# Recognition of a germin-like protein by a minibinder

Target, a germin-like protein: MARVDIAANGLVPPHSHPRASELTILIKGSLLVGFVDTTNRLYTQRLRAGDCFVFPKGLIHFLYNTDIVDAALAVSGLSSQNPGAQISSMATFTSKPSMPDEVLKKGFKVNGQDVMRIRRNLGG

Starting binder, 65 residues: RFAFVEDGDFSLYIDIDLYDNDDYIIFELYIESKDGDERTVRFTTRNNEAGYFRLPDDAFFFIVN

Predicted starting complex, target first:
Amino acid sequence: MARVDIAANGLVPPHSHPRASELTILIKGSLLVGFVDTTNRLYTQRLRAGDCFVFPKGLIHFLYNTDIVDAALAVSGLSSQNPGAQISSMATFTSKPSMPDEVLKKGFKVNGQDVMRIRRNLGG
Amino acid sequence: RFAFVEDGDFSLYIDIDLYDNDDYIIFELYIESKDGDERTVRFTTRNNEAGYFRLPDDAFFFIVN
């Protein structure tokens, strides 16, 4: 069980919990939440206080507070005490050691300048 | 397994138990107001599908009041 505070215009970026499903209950404010399934379909839902949303085990998901003034408060429960976590951008661009540039260039269909820029912007 | 949530003039205990298997995600919410009233909400959704729902009105009343 975790308390989740998301600042105005704040984002919990795309990430996954490999070993757990997640239930999120919105207590205060509003959120746009979503996940991507294994057929690359995006499911989104706007939440208001009292709404609950389940993120399926292992799927990439995000929580976004689109309100530019008010913070959002949620609570989350996970189906494992060892859920794991991978932030998609950080795992791919800022791993240690780094993935070879060619893996990222071919995988994301971008040039080496884009790879360097993304890494720098993520602090890698 | 439980969080105590305080915001302004209300206090709320929420306990979330999740169980999943190959087919289903099952979870229980235990909600207790500071007055000692309690509710249990049980929900099941298929594994690999989103589960969106609202808390029942009387359980939601505990959260916002």

The site is largely β-sheet. The binder's fifth strand and adjoining loop form backbone hydrogen bonds with target Gly50, Cys52 and Val54, while its second and third strands cover a hydrophobic patch around target Leu23 and Ile25. Salt bridges engage target Lys28, Asp51 and Lys57. All structures and outcomes here are predictions, with no binding measurements behind them.

## Round 1

The starting binder, as the first working design, receives p.Phe2Leu + p.Tyr52Trp + p.Arg54Thr + p.Leu55Phe. Predicted verdict: a loss.

Binder Tyr52 and Arg54 both engage target Asp51, through a hydrogen bond and a salt bridge respectively. Threonine cannot keep that bridge, and larger side chains at 52 and 55 may crowd the paired strands. The variant cannot be placed reliably, so these explanations are inferences.

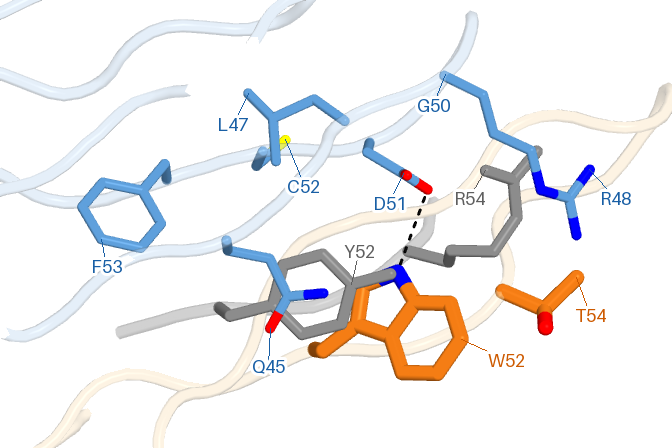
Binder p.Tyr52Trp + p.Arg54Thr, with old side chains gray and new ones orange, beside target residues in blue, including Leu47, Arg48 and Asp51. Only one of the repeated predictions is pictured each time, with dashes for its possible hydrogen bonds; some don't hold up in repeat predictions, and the text doesn't count them.

## Round 2

With p.Leu29Met + p.Tyr52Arg, the interface is predicted to be worse than the working design's.

Binder Leu29 lies against target Leu23 and Ile25, and the Tyr52 ring against target Leu47 and Phe53. Flexible methionine and charged arginine may fit these nonpolar surfaces less well, although no dependable pose emerges to show it.

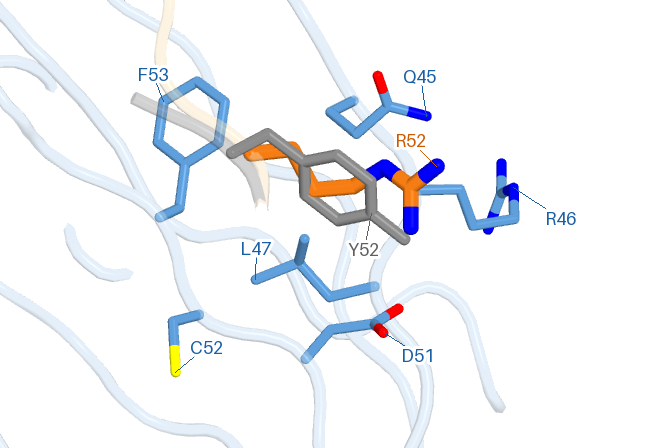
Binder p.Tyr52Arg near target Gln45, Leu47, Asp51 and Phe53.

## Round 3

Modelling p.Leu29Ile + p.Tyr52Phe indicates greatly improved binding, and both replacements enter the working design.

Binder Ile29 keeps leucine's partners. Phe52 still rests on target Gln45, Leu47, Asp51 and Phe53, but lacks the hydroxyl that bonded to Asp51. Elsewhere, binder Ala50 reaches target Pro56, while binder Leu18 and Asp20 lose some contacts. Better nonpolar fit or a lower cost of shedding water could contribute, but the contacts do not explain so large a gain.

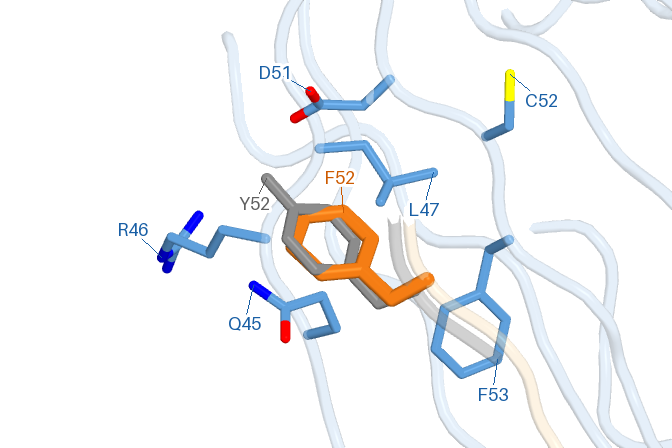
Binder p.Tyr52Phe near target Gln45, Leu47, Asp51 and Phe53.

## Round 4

Next comes p.Gly51Leu + p.Phe53Trp. Predicted verdict: a large loss.

Binder Gly51 and Phe53 pair through their backbones with target Val54 and Cys52. The new residues could form the same bonds in principle, but their combined bulk may prevent the strands from aligning. No reliable arrangement is found.

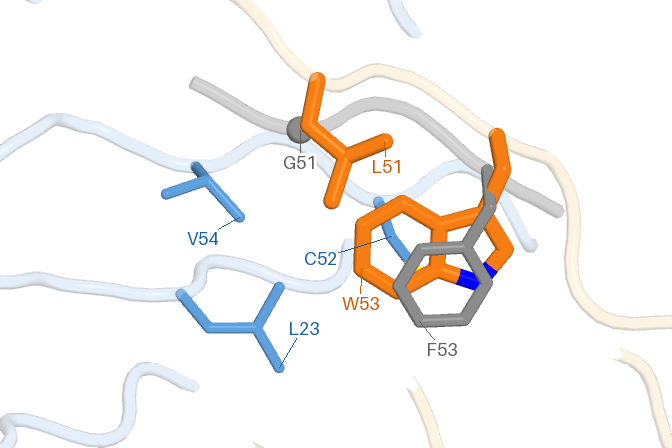
Binder p.Gly51Leu + p.Phe53Trp with target Leu23, Cys52 and Val54.

## Round 5

The interface computed for p.Phe2Trp + p.Ala50Gln + p.Arg54Trp + p.Phe60Leu is far worse than the working design's.

Tryptophan at 54 removes the charge that pairs with target Asp51, and glutamine puts a longer, polar group where binder Ala50 meets target Phe35 and Pro56. Either could matter, but four replacements and an uncertain pose leave the cause open.

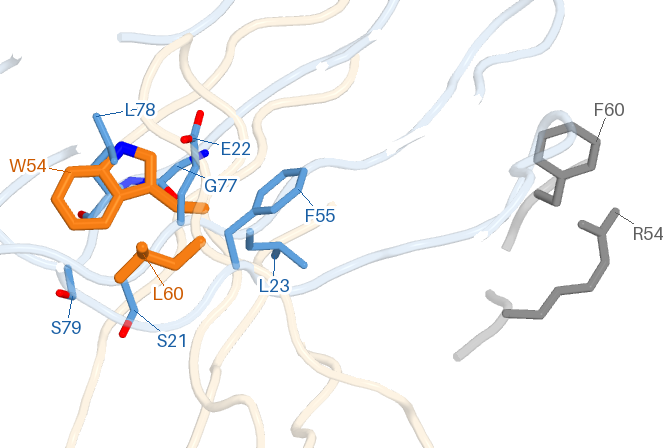
Binder p.Arg54Trp + p.Phe60Leu, overlaid on the earlier design's pose, with target residues including Leu23, Phe55 and Leu78.

## Round 6

For p.Asp7Ser + p.Gly51Met, the prediction is impaired binding.

Binder Met51 keeps the backbone bond to target Val54 and adds packing against it. Ser7, however, has no stable partner, whereas Asp7 formed a salt bridge with target Lys28. The lost charge pair plausibly outweighs the added packing.

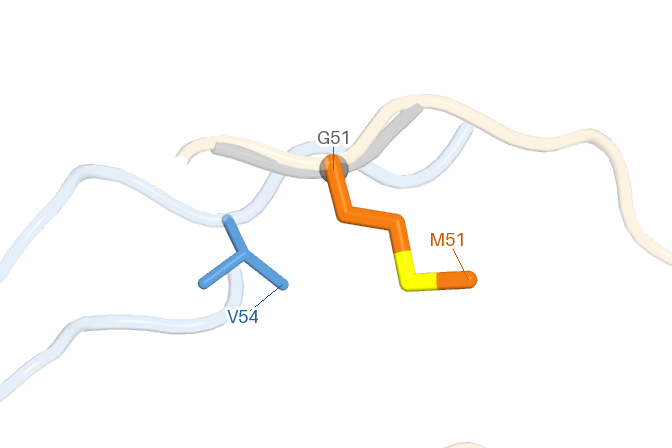
Binder p.Gly51Met beside target Val54.

## Round 7

This round assesses p.Asn48Gly + p.Phe60Leu. Predicted verdict: a gain, and both are carried forward.

Binder position 48 only grazes target Pro56 before and after, and helical Leu60 touches target Ala49 and Gly50 less than phenylalanine did. The new contacts arise elsewhere: binder Phe2 meets target Ala2 and Arg3, and binder Ile14 meets target Ile27. This suggests a small resettling of the whole binder.

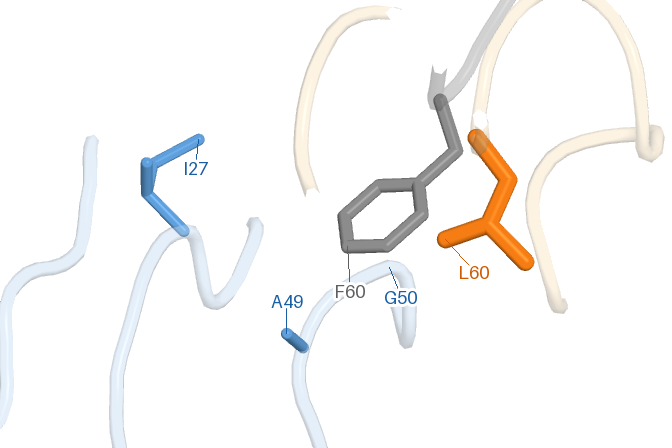
Binder p.Phe60Leu with target Ile27, Ala49 and Gly50.

## Round 8

With p.Ile25Met + p.Phe27Asp + p.Ile63Ala + p.Val64His, the expected interface is far poorer than the working design's.

Binder Phe27 covers target Leu23 and Val54, where an aspartate's charge would be costly to bury. Alanine at 63 also shortens the side chain that reached target Ile27. Lost hydrophobic cover is a reasonable inference, though the variant's placement is unresolved.

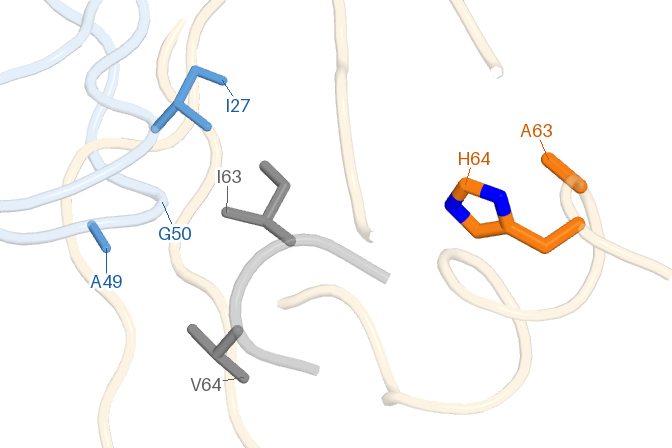
Binder p.Ile63Ala + p.Val64His, overlaid on the earlier design's pose, with target Ile27, Ala49 and Gly50.

## Round 9

Modelling p.Ile25Val + p.Ser33Asn + p.Ala50Gly + p.Phe52Tyr indicates severely impaired binding.

Binder positions 25 and 33 have little or no target contact in either form. Binder Gly50 gives up most of alanine's packing on target Phe35 and Pro56, and binder Arg54 no longer lies against target Arg48. Tyr52 regains its hydrogen bond to target Asp51, so restoring a polar bond does not guarantee a better design.

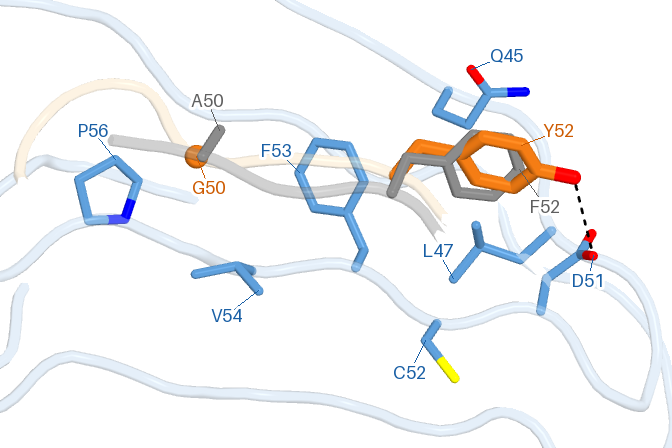
Binder p.Ala50Gly + p.Phe52Tyr with target residues including Leu47, Asp51, Phe53 and Pro56.

## Round 10

The pair examined is p.Ala50Gly + p.Gly51Lys. Predicted verdict: about neutral, leaving the working design unchanged.

Binder Gly50 again loosens the loop's contact, while Lys51 adds packing on target Val54 and binder Asp20 recovers its salt bridge to target Lys57. Gains and losses may cancel. Glycine at 50 is tolerated here, which casts more suspicion on Tyr52 in round 9.

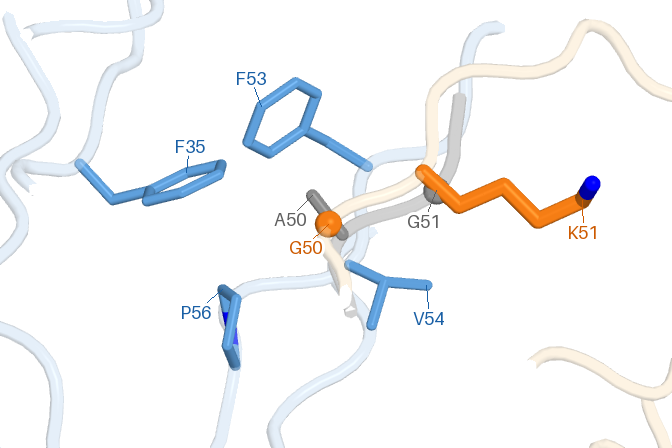
Binder p.Ala50Gly + p.Gly51Lys with target Phe35, Phe53, Val54 and Pro56.

## Round 11

The interface predicted for p.Ile16Val + p.Phe27Leu + p.Arg54Gln + p.Leu55Ile falls far below the working design's.

Binder positions 16 and 27 both shrink over target Leu23, and glutamine at 54 cannot form the salt bridge to target Asp51. Branching near the backbone at 55 might also disturb pairing with target Gly50. No trustworthy pose distinguishes these possibilities.

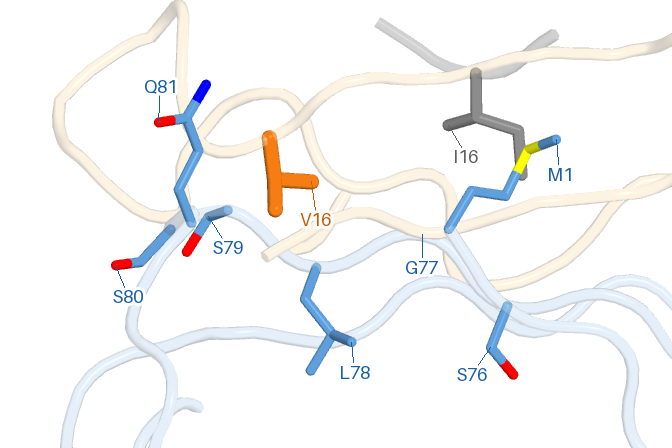
Binder p.Ile16Val, overlaid on the earlier design's pose, with target residues including Met1, Ser76 and Gly77.

## Round 12

For p.Ile16Val + p.Glu49Lys, modelled binding is weaker.

Binder Val16 retains target Met1 and Leu23 but no longer reaches target Ile25, Val75 or Gly77. Binder position 49 only brushes the target with either charge. The likelier cause is therefore the missing carbon at 16, where isoleucine spans a broad nonpolar surface.

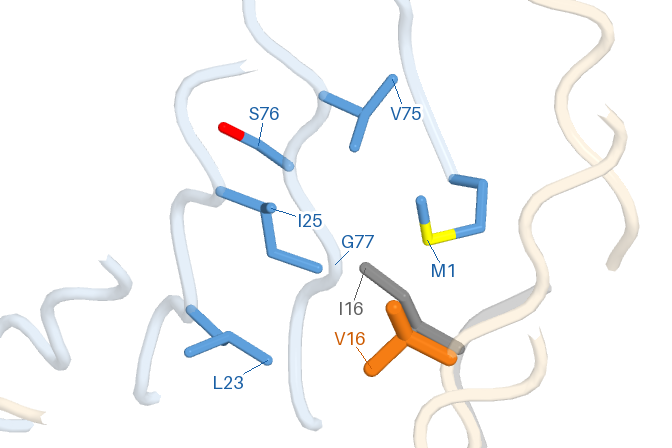
Binder p.Ile16Val with target Met1, Leu23, Ile25, Val75, Ser76 and Gly77.

## Round 13

The working design now receives p.Phe2Tyr + p.Ala50Ile. Predicted verdict: a large loss.

A hydroxyl is added to the ring lying along target Met1, Ala2 and Arg3, and a branched side chain replaces the methyl beside target Phe35 and Pro56. Crowding at binder position 50 would also fit round 5, but neither variant isolates that position or yields a dependable pose.

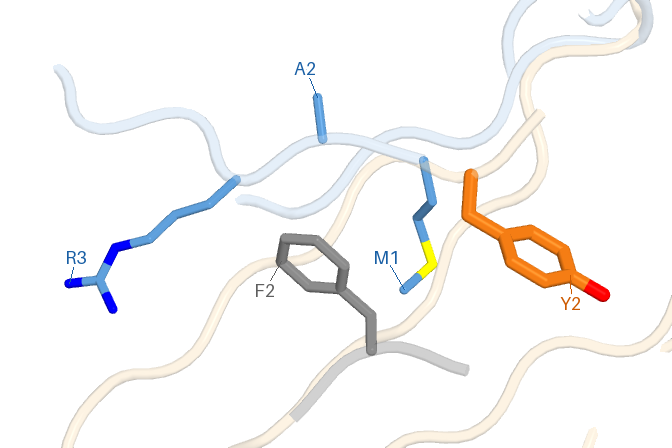
Binder p.Phe2Tyr, overlaid on the earlier design's pose, with target Met1, Ala2 and Arg3.

## Round 14

With p.Glu6Gln + p.Phe43Ile, the computed interface is much worse than the working design's.

Binder Glu6 has no lasting target contact, whereas Phe43, on the fourth strand, rests against target Cys52. Removing the ring may leave a cavity or unsettle the binder's fold. The variant's position is too uncertain to tell.

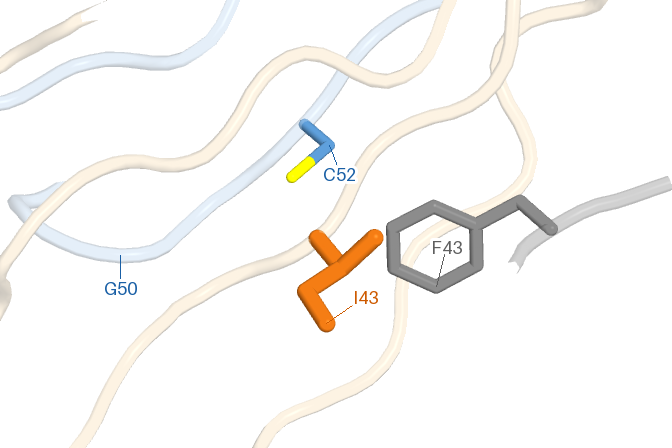
Binder p.Phe43Ile, overlaid on the earlier design's pose, with target Gly50 and Cys52.

## Round 15

Modelling p.Phe2Arg + p.Ala3Ile + p.Asp20Glu + p.Gly51Lys indicates improved binding, and all four join the working design.

Binder Ile3 takes over the packing on target Met1, Ala2 and Arg3 that binder position 2 largely gives up. Where Asp20 had no steady partner, the longer Glu20 forms a salt bridge with target Lys57 and a hydrogen bond with target Ser79. Binder Lys51 adds packing on target Val54 while keeping its backbone bond. Any of these may contribute.

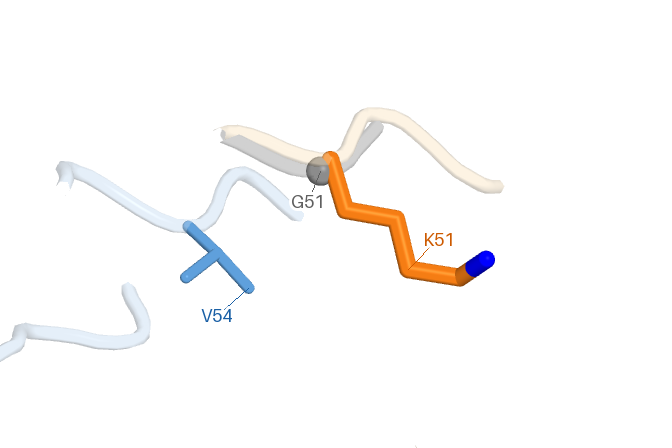
Binder p.Gly51Lys beside target Val54.

## Round 16

Under assessment is p.Asp7Pro + p.Thr45Ile + p.Phe52Tyr + p.Arg54Asp. Predicted verdict: a large loss.

Proline at 7 removes the charge facing target Lys28 and generally suits strands poorly. Aspartate at 54 would repel target Asp51, which arginine attracted, and the hydroxyl returns at 52. These liabilities are inferred, since the variant has no credible placement.

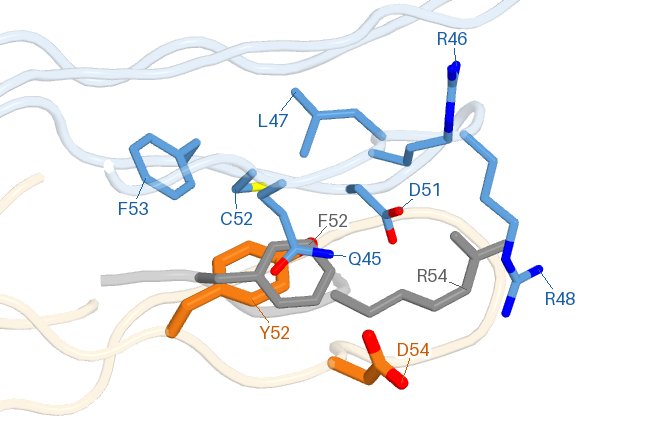
Binder p.Phe52Tyr + p.Arg54Asp, overlaid on the earlier design's pose, with target residues including Leu47, Arg48, Asp51 and Phe53.

## Round 17

The interface predicted for p.Phe10Ile + p.Ala50Gly is better than the working design's, and both replacements are kept.

Binder Ile10 settles against target Ile27 and Lys28, where phenylalanine made no steady contact. Binder Glu6 gains a backbone hydrogen bond to target Arg3, and binder Asp7 shifts its packing to target Leu73. Binder Gly50 again sheds contact with target Phe35 and Pro56, making Ile10 the more plausible contributor, though it is not tested alone.

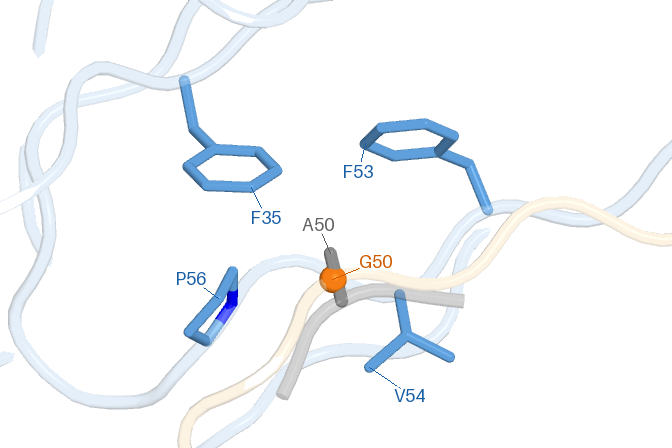
Binder p.Ala50Gly with target Phe35, Phe53, Val54 and Pro56.

## What the target wants from a binder

The best design, from round 17, is predicted to be far better than the start and has a confidently modelled interface: RRIFVEDGDISLYIDIDLYENDDYIIFEIYIESKDGDERTVRFTTRNGEGKFFRLPDDALFFIVN

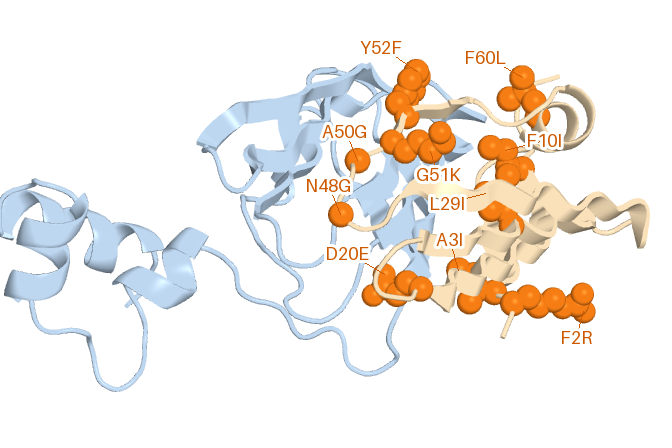
The final complex, with the target pale blue, the binder pale orange and side chains that differ from the start as orange spheres.

The predictions favor a binder whose backbone at 51, 53 and 55 pairs with target Val54, Cys52 and Gly50. Along this stretch they favor phenylalanine at 52 and 53 and arginine at 54, opposite target Asp51. Position 51 accepts a long lysine, while the preceding loop does best with alanine or glycine at 50.

Across the sheet, they favor full hydrophobic cover: binder Ile16, Leu18, Phe27 and Ile29 around target Leu23, extended by binder Ile3 toward the target's N-terminus and by binder Ile10 and Ile63 over target Ile27. Acidic side chains at binder positions 7 and 20 complement target Lys28 and Lys57.

Because replacements always come in groups, each preference is an inference. On that footing, the predictions argue against shrinking binder Ile16, Phe27 or Phe43, burying a charge at 27, enlarging 50 or 53, putting tyrosine, tryptophan or arginine at 52, and giving up the salt bridges at 7 and 54.